Reshaping a minibinder against a stress-response A/B barrel protein

The surface this binder covers combines helices rich in lysine, aspartate and methionine with a short loop and several strand residues. It belongs to a stress-response A/B barrel domain-containing protein from the fungal group sordariomyceta, and the sequence shown may be a single domain of that protein.

Target sequence: MANRVHRITMFKLPSKDDQAKLLDQYHKLDASQQRDGKPYILSMVVGTADEDARSQGFTFVSKTEFASMDDMKYYDDGCQAHQALKDFVKGNLKPEGVTTVYFQPQAMGGVDHASK

Starting minibinder, 93 residues: SPPSLTDADLDELEVVARAAGDPEYLELVDWARLMNRHVAETQRALAAAEAAPDRNDDVVWAIKKDIEMLQDLGDVPLRAHIAKVERERGGGR

A model of the two together, with the target as the first chain:
């Protein structure tokens, strides 16, 4: 069974224009992400948060999956496509906060996941 | 890359920003000061993670990445604004 590393990054971006710009940057990230010439990000799901008072100001969410902890470290330490996204955020957007968590699944369920 | 801006650096920059009457400059100094408070909190978490008897190097790595992001969120836009102001004041670009 593959032990993927799951990563969630959430942004407090109050500006809808900033949210749209960040979404465009994630499209660019997906188009050019690679390690040793091959795409290595196994899954990327990105979206703006629907309105909900429980969101605590978080307005934009990305979820990525990697084959290993080493690939997730590469995402931060060696991936030029991700570095371009991070540089864009720092130079062009005004996030009020950025939070990242990562985990290996301890349970996976729902009708789309067979338990066999 | 340049060293992170300290609170003492920000105190000096605040004086410059007030003398210039530049509200964007003051806002960026305030923002960098907020990020430095978050860095200080996160540095305490790093010290605790490094000293833990069951030290987890992946946790240490992750906290270091958080610190780097927080430092840049404060420093990058402020340094960019400072460079812009110095070019405009100098007129010798």
């Amino acid at each position: 069974m593959a032990n993927r590393v799951h990563r969630i990054t959430m942004f407090k971006l109050p500006s809808k224009d900033d949210q749209a710009k960040l979404l465009d940057q994630y499209h660019k990230l997906d188009a050019s992400q690679q390690r040793d010439g091959k795409p290595y990000i196994l899954s990327m799901v990105v979206g703006t948060a629907d309105e909900d008072a429980r969101s605590q100001g978080f307005t934009f969410v990305s979820k990525t999956e990697f084959a290993s902890m080493d690939d997730m470290k590469y995402y931060d330490d060696g991936c030029q496509a991700h570095q371009a996204l991070k540089d864009f955020v720092k130079g062009n957007l005004k996030p009020e906060g950025v939070t990242t968590v990562y985990f290996q699944p301890q349970a996976m369920g729902g009708v789309d996941h067979a338990s066999k | 890359s340049p060293p992170s801006l300290t609170d003492a650096d920000l105190d000096e920059l605040e004086v410059v920003a007030r003398a210039a009457g530049d509200p964007e400059y003051l806002e960026l100094v305030d923002w960098a000061r907020l990020m430095n408070r978050h860095v200080a909190e996160t540095q305490r978490a790093l010290a605790a993670a490094e000293a833990a008897p069951d030290r987890n190097d992946d946790v240490v790595w992750a906290i270091k990445k958080d610190i780097e992001m927080l430092q840049d969120l404060g420093d990058v836009p402020l340094r960019a604004h400072i460079a812009k102001v110095e070019r405009e004041r100098g007129g010798g670009r």

Every structure and every effect on binding described here is computed, not measured.

The binder lays its third helix along the target, while its second helix reaches the loop. Each candidate is made from the best design so far and compared with it, beginning with the starting design. Replacements are always in the binder.

The first candidate has valine in place of Trp61. This third-helix tryptophan rests against the target's Met69, Met72, Lys73, Asp76 and Asp77, and hydrogen-bonds to Asp77. The replacement is predicted to impair binding severely. No reliable pose emerges, perhaps because valine is too small to cover the site and has no side-chain hydrogen-bond donor.

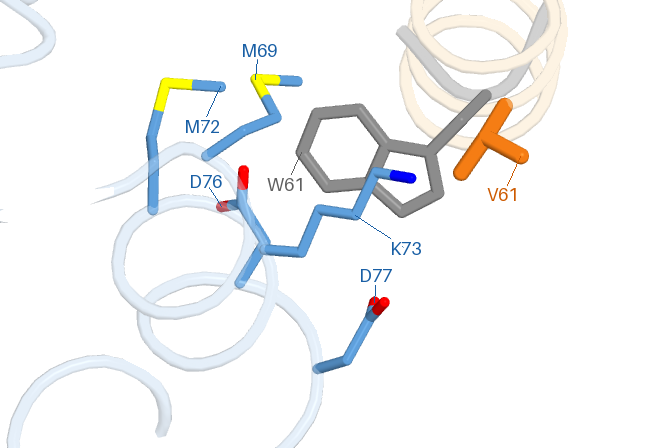
Valine in place of Trp61, overlaid on the earlier pose, with the old side chain gray, the new one orange, and target Met69, Met72, Lys73, Asp76 and Asp77 blue. In every panel, a dashed line is a polar contact in that particular model; a bond that most other predictions lack is treated as absent in the text.

Phenylalanine in place of Trp61 offers the same target residues a different aromatic ring. This is predicted to be strongly deleterious. The binder cannot be placed with confidence, which suggests that an aromatic ring alone does not substitute for the broad indole and its NH group.

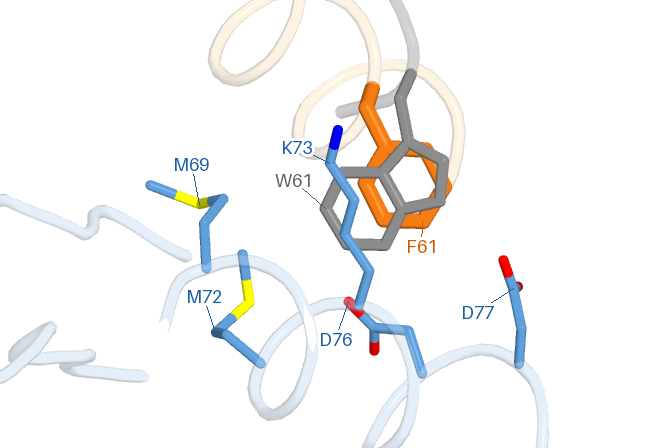
Phenylalanine in place of Trp61, with target Met69, Met72, Lys73, Asp76 and Asp77.

The next candidate pairs glutamine in place of Trp61 with methionine in place of Trp31, a second-helix residue lying against the target's Pro95 and Glu96. Together they are predicted to destabilize the complex greatly. The pose is uncertain, and although losing two large rings is a plausible cause, their effects cannot be separated.

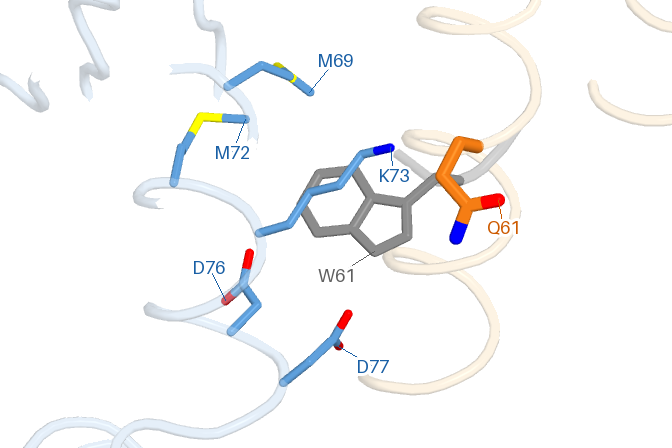
Glutamine in place of Trp61, overlaid on the earlier pose beside target Met69, Met72, Lys73, Asp76 and Asp77.

Histidine in place of Leu70 changes a third-helix residue that has no consistent contact with the target. The replacement is predicted to improve binding and is carried forward. The histidine only grazes the target's Val98, so the contacts do little to explain the gain.

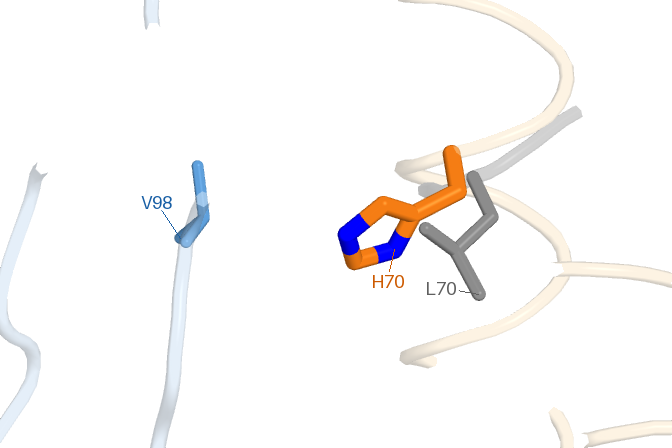
Histidine in place of Leu70, with target Val98.

Phenylalanine in place of Ala62 enlarges a third-helix residue that sits against the target's Tyr102. The modelled interface deteriorates. The ring reaches target Met72 and Thr100 as well as Tyr102, and binder His70 now leans on target Val98 and hydrogen-bonds to its backbone. However, binder Trp61 loses target Met69, and binder Lys65 loses target Asp76. The added bulk probably makes its contacts at its neighbours' expense.

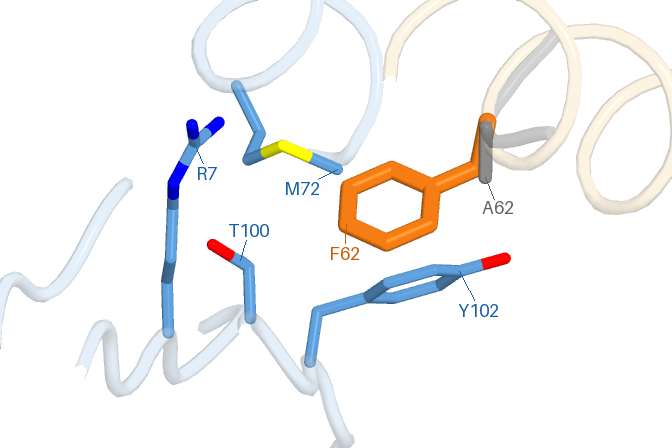
Phenylalanine in place of Ala62, with target Arg7, Met72, Thr100 and Tyr102.

One helical turn along, glutamate in place of Asp66 lengthens an acidic side chain that just brushes the target's Val98. This is predicted to be deleterious. The contact stays marginal, while binder Leu34, Met35 and His38 engage target Glu96 and binder Lys65 slips off target Asp76. A less favorable seating of the binder may be responsible, but the cause is unclear.

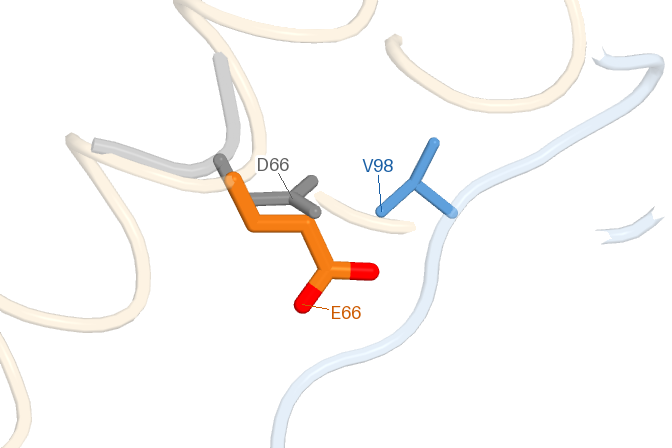
Glutamate in place of Asp66, with target Val98.

In the second helix, glutamine in place of Leu28 alters a residue in faint contact with the target's Lys94. Binding is predicted to be greatly impaired. The glutamine holds no lasting contact, binder Trp31 loses target Pro95, and binder Met69 trades target Lys90 for Val98, although binder Ala80 reaches target Lys94. A nonpolar residue here may help position the binder's helices.

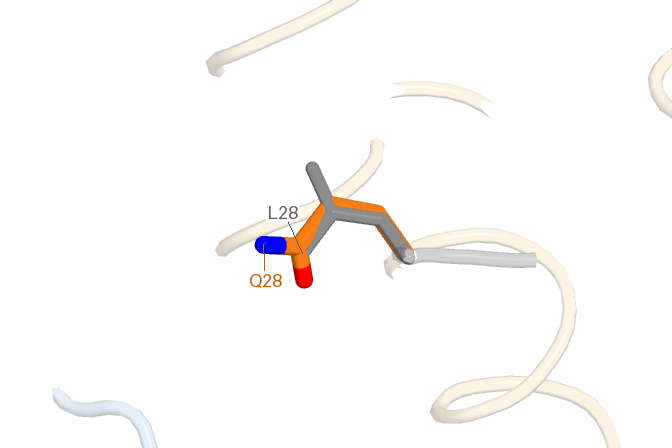
Glutamine in place of Leu28, with the earlier binder overlaid on the new pose and no target residue near enough to draw.

Another candidate combines phenylalanine in place of Trp61 with glycine in place of Ala62, changing the residues that meet the target's Asp77 region and Tyr102. The modelled interface deteriorates sharply. Phenylalanine touches target Lys73, Asp76 and Asp77 but lacks the hydrogen bond and both methionine contacts, and glycine lets go of Tyr102. Both side-chain reductions probably leave the site poorly covered.

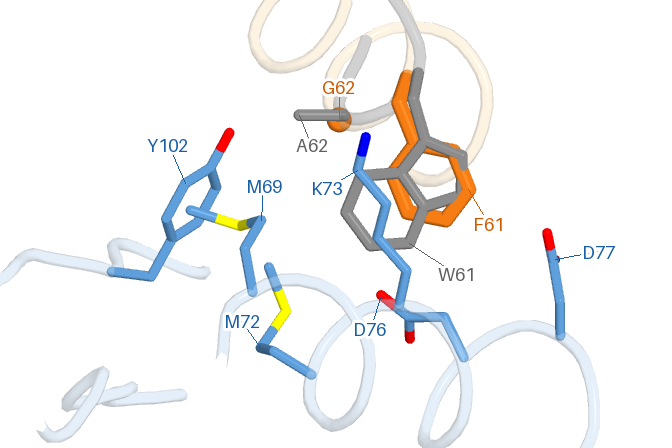
Phenylalanine in place of Trp61 and glycine in place of Ala62, with target Met69, Met72, Lys73, Asp76, Asp77 and Tyr102.

Isoleucine in place of Leu28, near the target's Lys94, comes with leucine in place of Lys65, a third-helix residue that touches target Asp76 and forms a salt bridge with Asp77. The pair is predicted to be highly deleterious. Isoleucine makes no persistent contact, leucine keeps Asp76 without the salt bridge, and binder Trp61 loses target Met69. Removing a positive charge beside two aspartates is a likely cost, though the isoleucine may contribute.

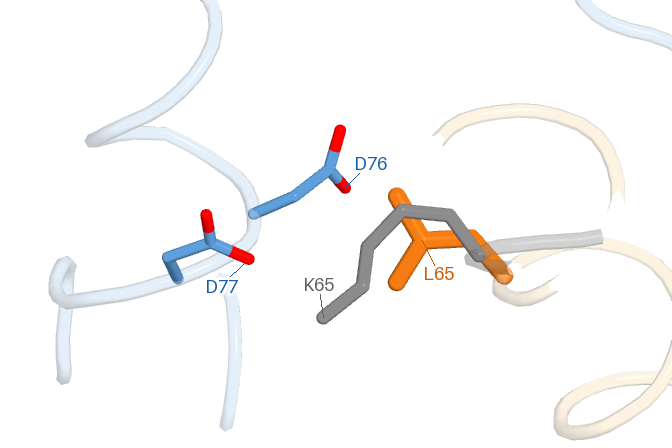
Leucine in place of Lys65, with target Asp76 and Asp77.

Next come arginine in place of Glu12, a first-helix residue with no regular target contact, and phenylalanine in place of the binder's Met69, which lies against the target's Val89 and Lys90. They are predicted to stabilize the complex, and both join His70 in the best design so far. The ring spans target Lys86, Lys90 and Val98, and binder Leu28 settles against target Lys94. Lysine's long hydrocarbon stem makes a good partner for an aromatic ring, which may explain the gain, but a contribution from the arginine cannot be excluded.

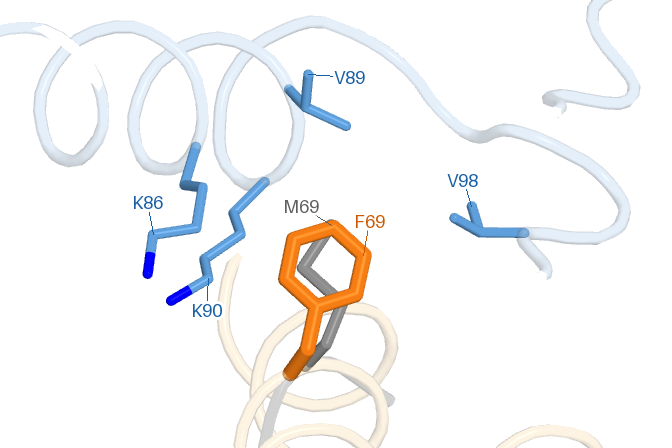
Phenylalanine in place of binder Met69, with target Lys86, Val89, Lys90 and Val98.

Phenylalanine in place of Leu73 changes a third-helix residue nestled among the target's Val89, Lys90 and Pro95. This is predicted to destabilize the complex severely. No dependable pose remains, possibly because the space that accommodates leucine cannot take a larger, rigid ring.

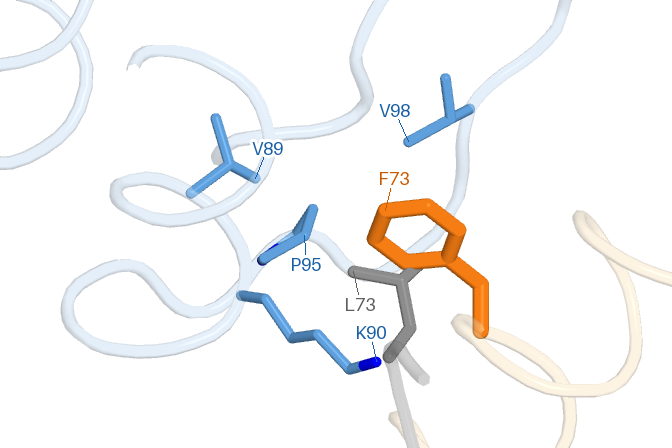
Phenylalanine in place of Leu73, with target Val89, Lys90, Pro95 and Val98.

Tyrosine in place of Trp31 exchanges the ring that now lies along the target's Lys94, Pro95 and Glu96. The modelled interface improves, and the replacement is kept. Tyrosine stays against Lys94 and hydrogen-bonds to the backbone of Pro95. A well-placed hydroxyl seems to suit this loop better than tryptophan's broader contact.

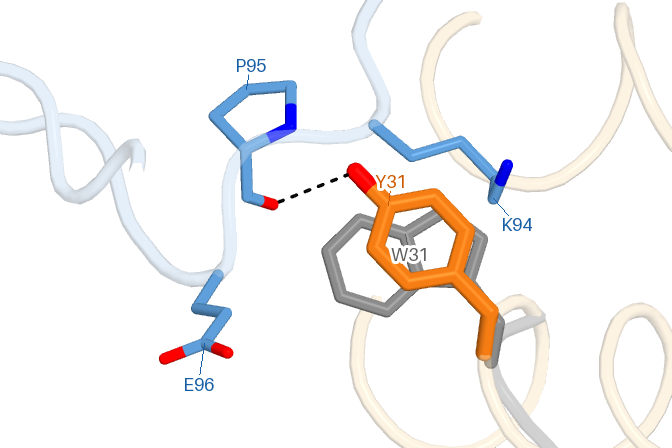
Tyrosine in place of Trp31, with target Lys94, Pro95 and Glu96.

Arginine in place of Lys65 puts a different basic group beside the target's Asp76 and Asp77. The change is predicted to be neutral, so lysine stays. Arginine reproduces both the Asp76 contact and the Asp77 salt bridge, suggesting that either long, positive side chain serves.

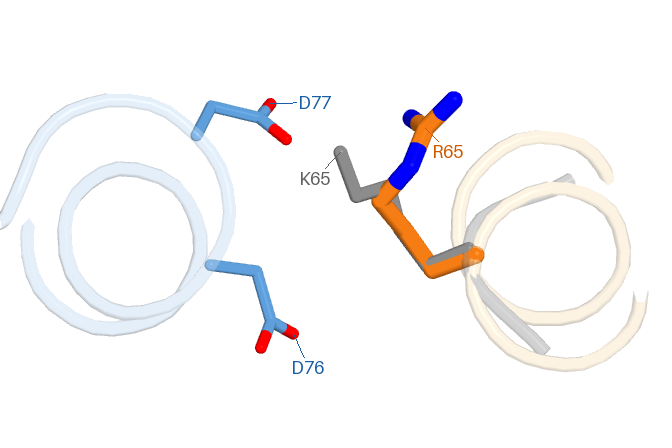
Arginine in place of Lys65, with target Asp76 and Asp77.

Phenylalanine in place of Leu28 enlarges the residue now resting on the target's Lys94. Predicted binding is essentially unchanged, and leucine is retained. The ring keeps that contact, and binder Phe69 adds one with target Val89. The position appears to tolerate extra nonpolar bulk without profiting from it.

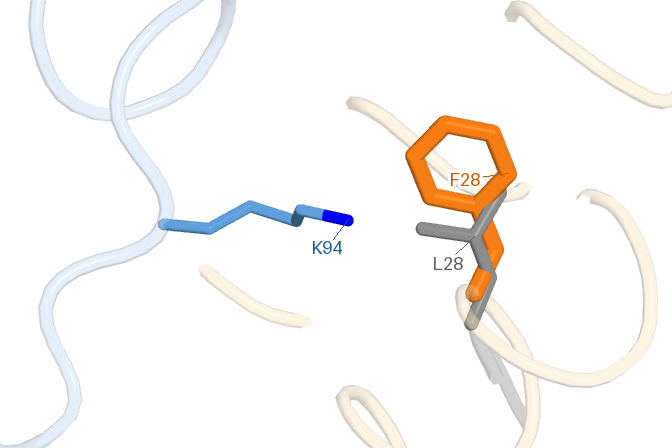
Phenylalanine in place of Leu28, with target Lys94.

Aspartate in place of Trp61 changes the residue covering the target's helical patch from Met69 to Asp77. It is predicted to impair binding drastically. The aspartate finds no stable contact, and binder Ala62 loses target Tyr102. A short acid probably leaves the patch bare and is repelled by the target's Asp76 and Asp77.

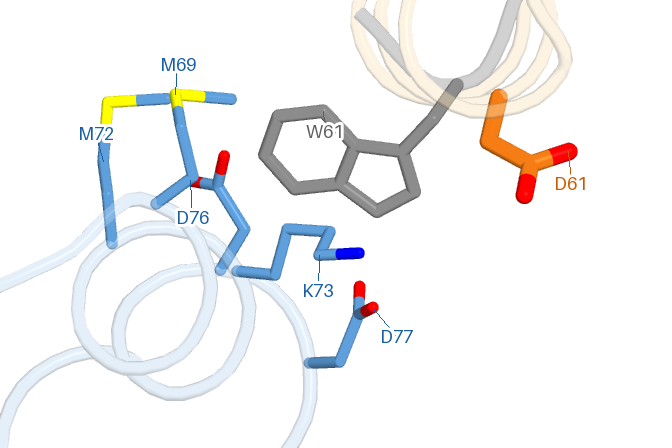
Aspartate in place of Trp61, with target Met69, Met72, Lys73, Asp76 and Asp77.

Aspartate in place of Phe69 brings a negative charge to where the ring meets the target's Lys86, Lys90 and Val98. The modelled interface deteriorates badly. The aspartate hardly reaches the lysines. Binder Glu68 and Gln71 gain backbone hydrogen bonds with target Lys90, but contacts with target Met69 and Tyr102 are lost farther along. This site apparently needs reach and nonpolar surface more than an opposite charge.

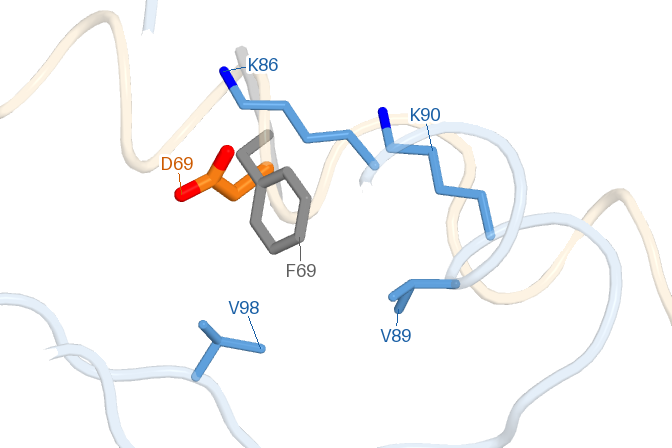
Aspartate in place of Phe69, with target Lys86, Val89, Lys90 and Val98.

Methionine in place of Asp58 alters a residue early in the third helix that touches the target's Met69 and forms a salt bridge with its Lys73. The result is predicted to be strongly deleterious. The binder has no trustworthy placement, and losing the charge pair is a reasonable explanation.

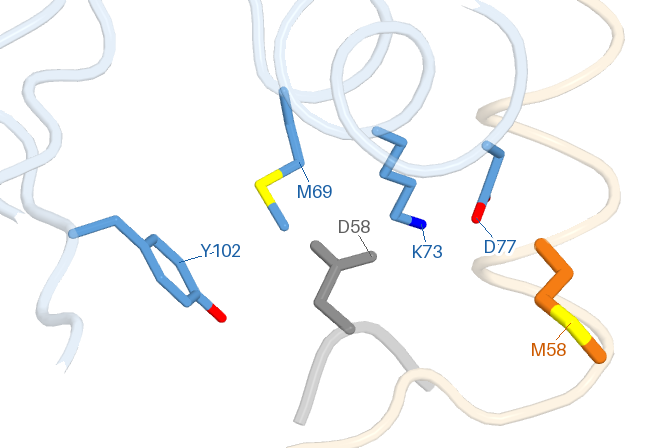
Methionine in place of Asp58, overlaid on the earlier pose beside target Met69, Lys73, Asp77 and Tyr102.

Glutamate in place of Tyr31 changes the residue that leans on the target's Lys94 and bonds to its Pro95 backbone. The complex is predicted to be greatly destabilized. The glutamate ends up against target Glu96, where like charges probably repel. Binder Glu24 gains a salt bridge with target Lys94, but binder Asp72 loses its bridge with target Lys90.

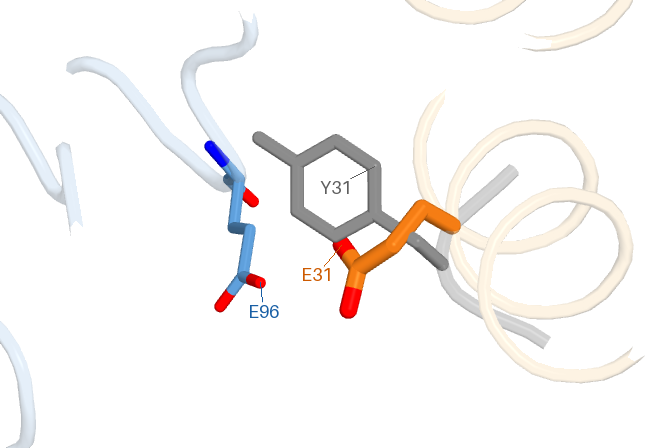
Glutamate in place of Tyr31, with the earlier binder overlaid on the new pose beside target Glu96.

Tyrosine in place of Trp61 and serine in place of Ala62 put hydroxyl groups at the positions facing the target's helical patch and Tyr102. The combination is predicted to impair binding heavily. Tyrosine touches target Lys73 and Asp77, hydrogen-bonding to the former's backbone and to the latter, but misses target Met69, Met72 and Asp76. Serine keeps Tyr102, which also gains a backbone hydrogen bond with binder Asp58. Extra hydrogen bonds seem not to repay the lost packing, though serine's share is unknown.

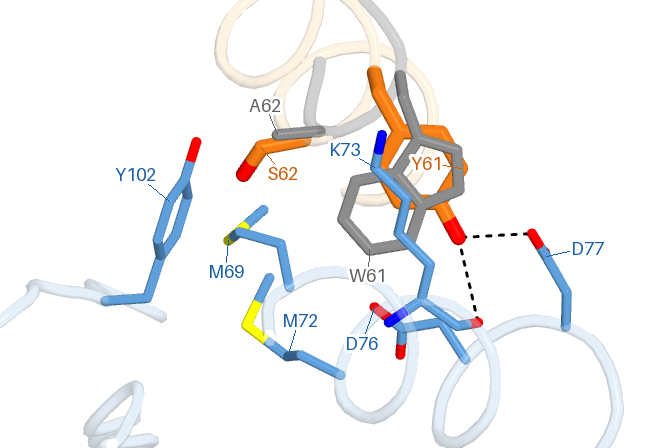
Tyrosine in place of Trp61 and serine in place of Ala62, with target Met69, Met72, Lys73, Asp76, Asp77 and Tyr102.

The best design overall carries arginine in place of Glu12, tyrosine in place of Trp31, phenylalanine in place of Met69 and histidine in place of Leu70. Together these are predicted to improve binding greatly over the start, and the interface is modelled with confidence.

Final sequence: SPPSLTDADLDRLEVVARAAGDPEYLELVDYARLMNRHVAETQRALAAAEAAPDRNDDVVWAIKKDIEFHQDLGDVPLRAHIAKVERERGGGR

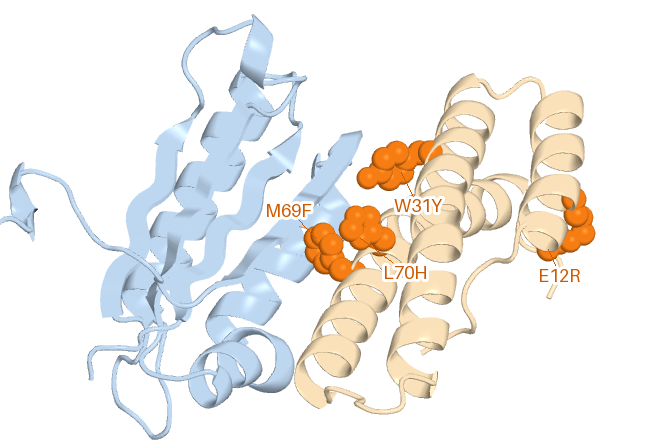
The whole final complex, with the target pale blue, the binder pale orange and the side chains that differ from the start as orange spheres.

Against this target, the predictions favor a helix anchored by tryptophan at binder position 61, covering the target's Met69, Met72 and Lys73 while hydrogen-bonding to its Asp77. They favor complementary charges on either side: aspartate at binder position 58 for target Lys73, and lysine or arginine at 65 for target Asp77. Alanine is preferred at binder position 62, facing target Tyr102.

Toward the target's Lys86, Lys90 and loop, the favored binder has phenylalanine at 69, introduced together with Arg12, and leucine at 73, with its Asp72, Val76 and Pro77 adding contacts that were not varied. Histidine is preferred to leucine at 70, for no evident reason. In the second helix, the predictions favor tyrosine at 31 to bond to the target's Pro95 backbone, and leucine or phenylalanine at 28 against target Lys94.

They disfavor smaller substitutes for the binder's Trp61, bulky rings at 62 or 73, acids at 31, 61 or 69, glutamine at 28, a longer acid at 66, and removing the charge at 58 or probably 65. New contacts are not enough when they come at the cost of this packing and these salt bridges.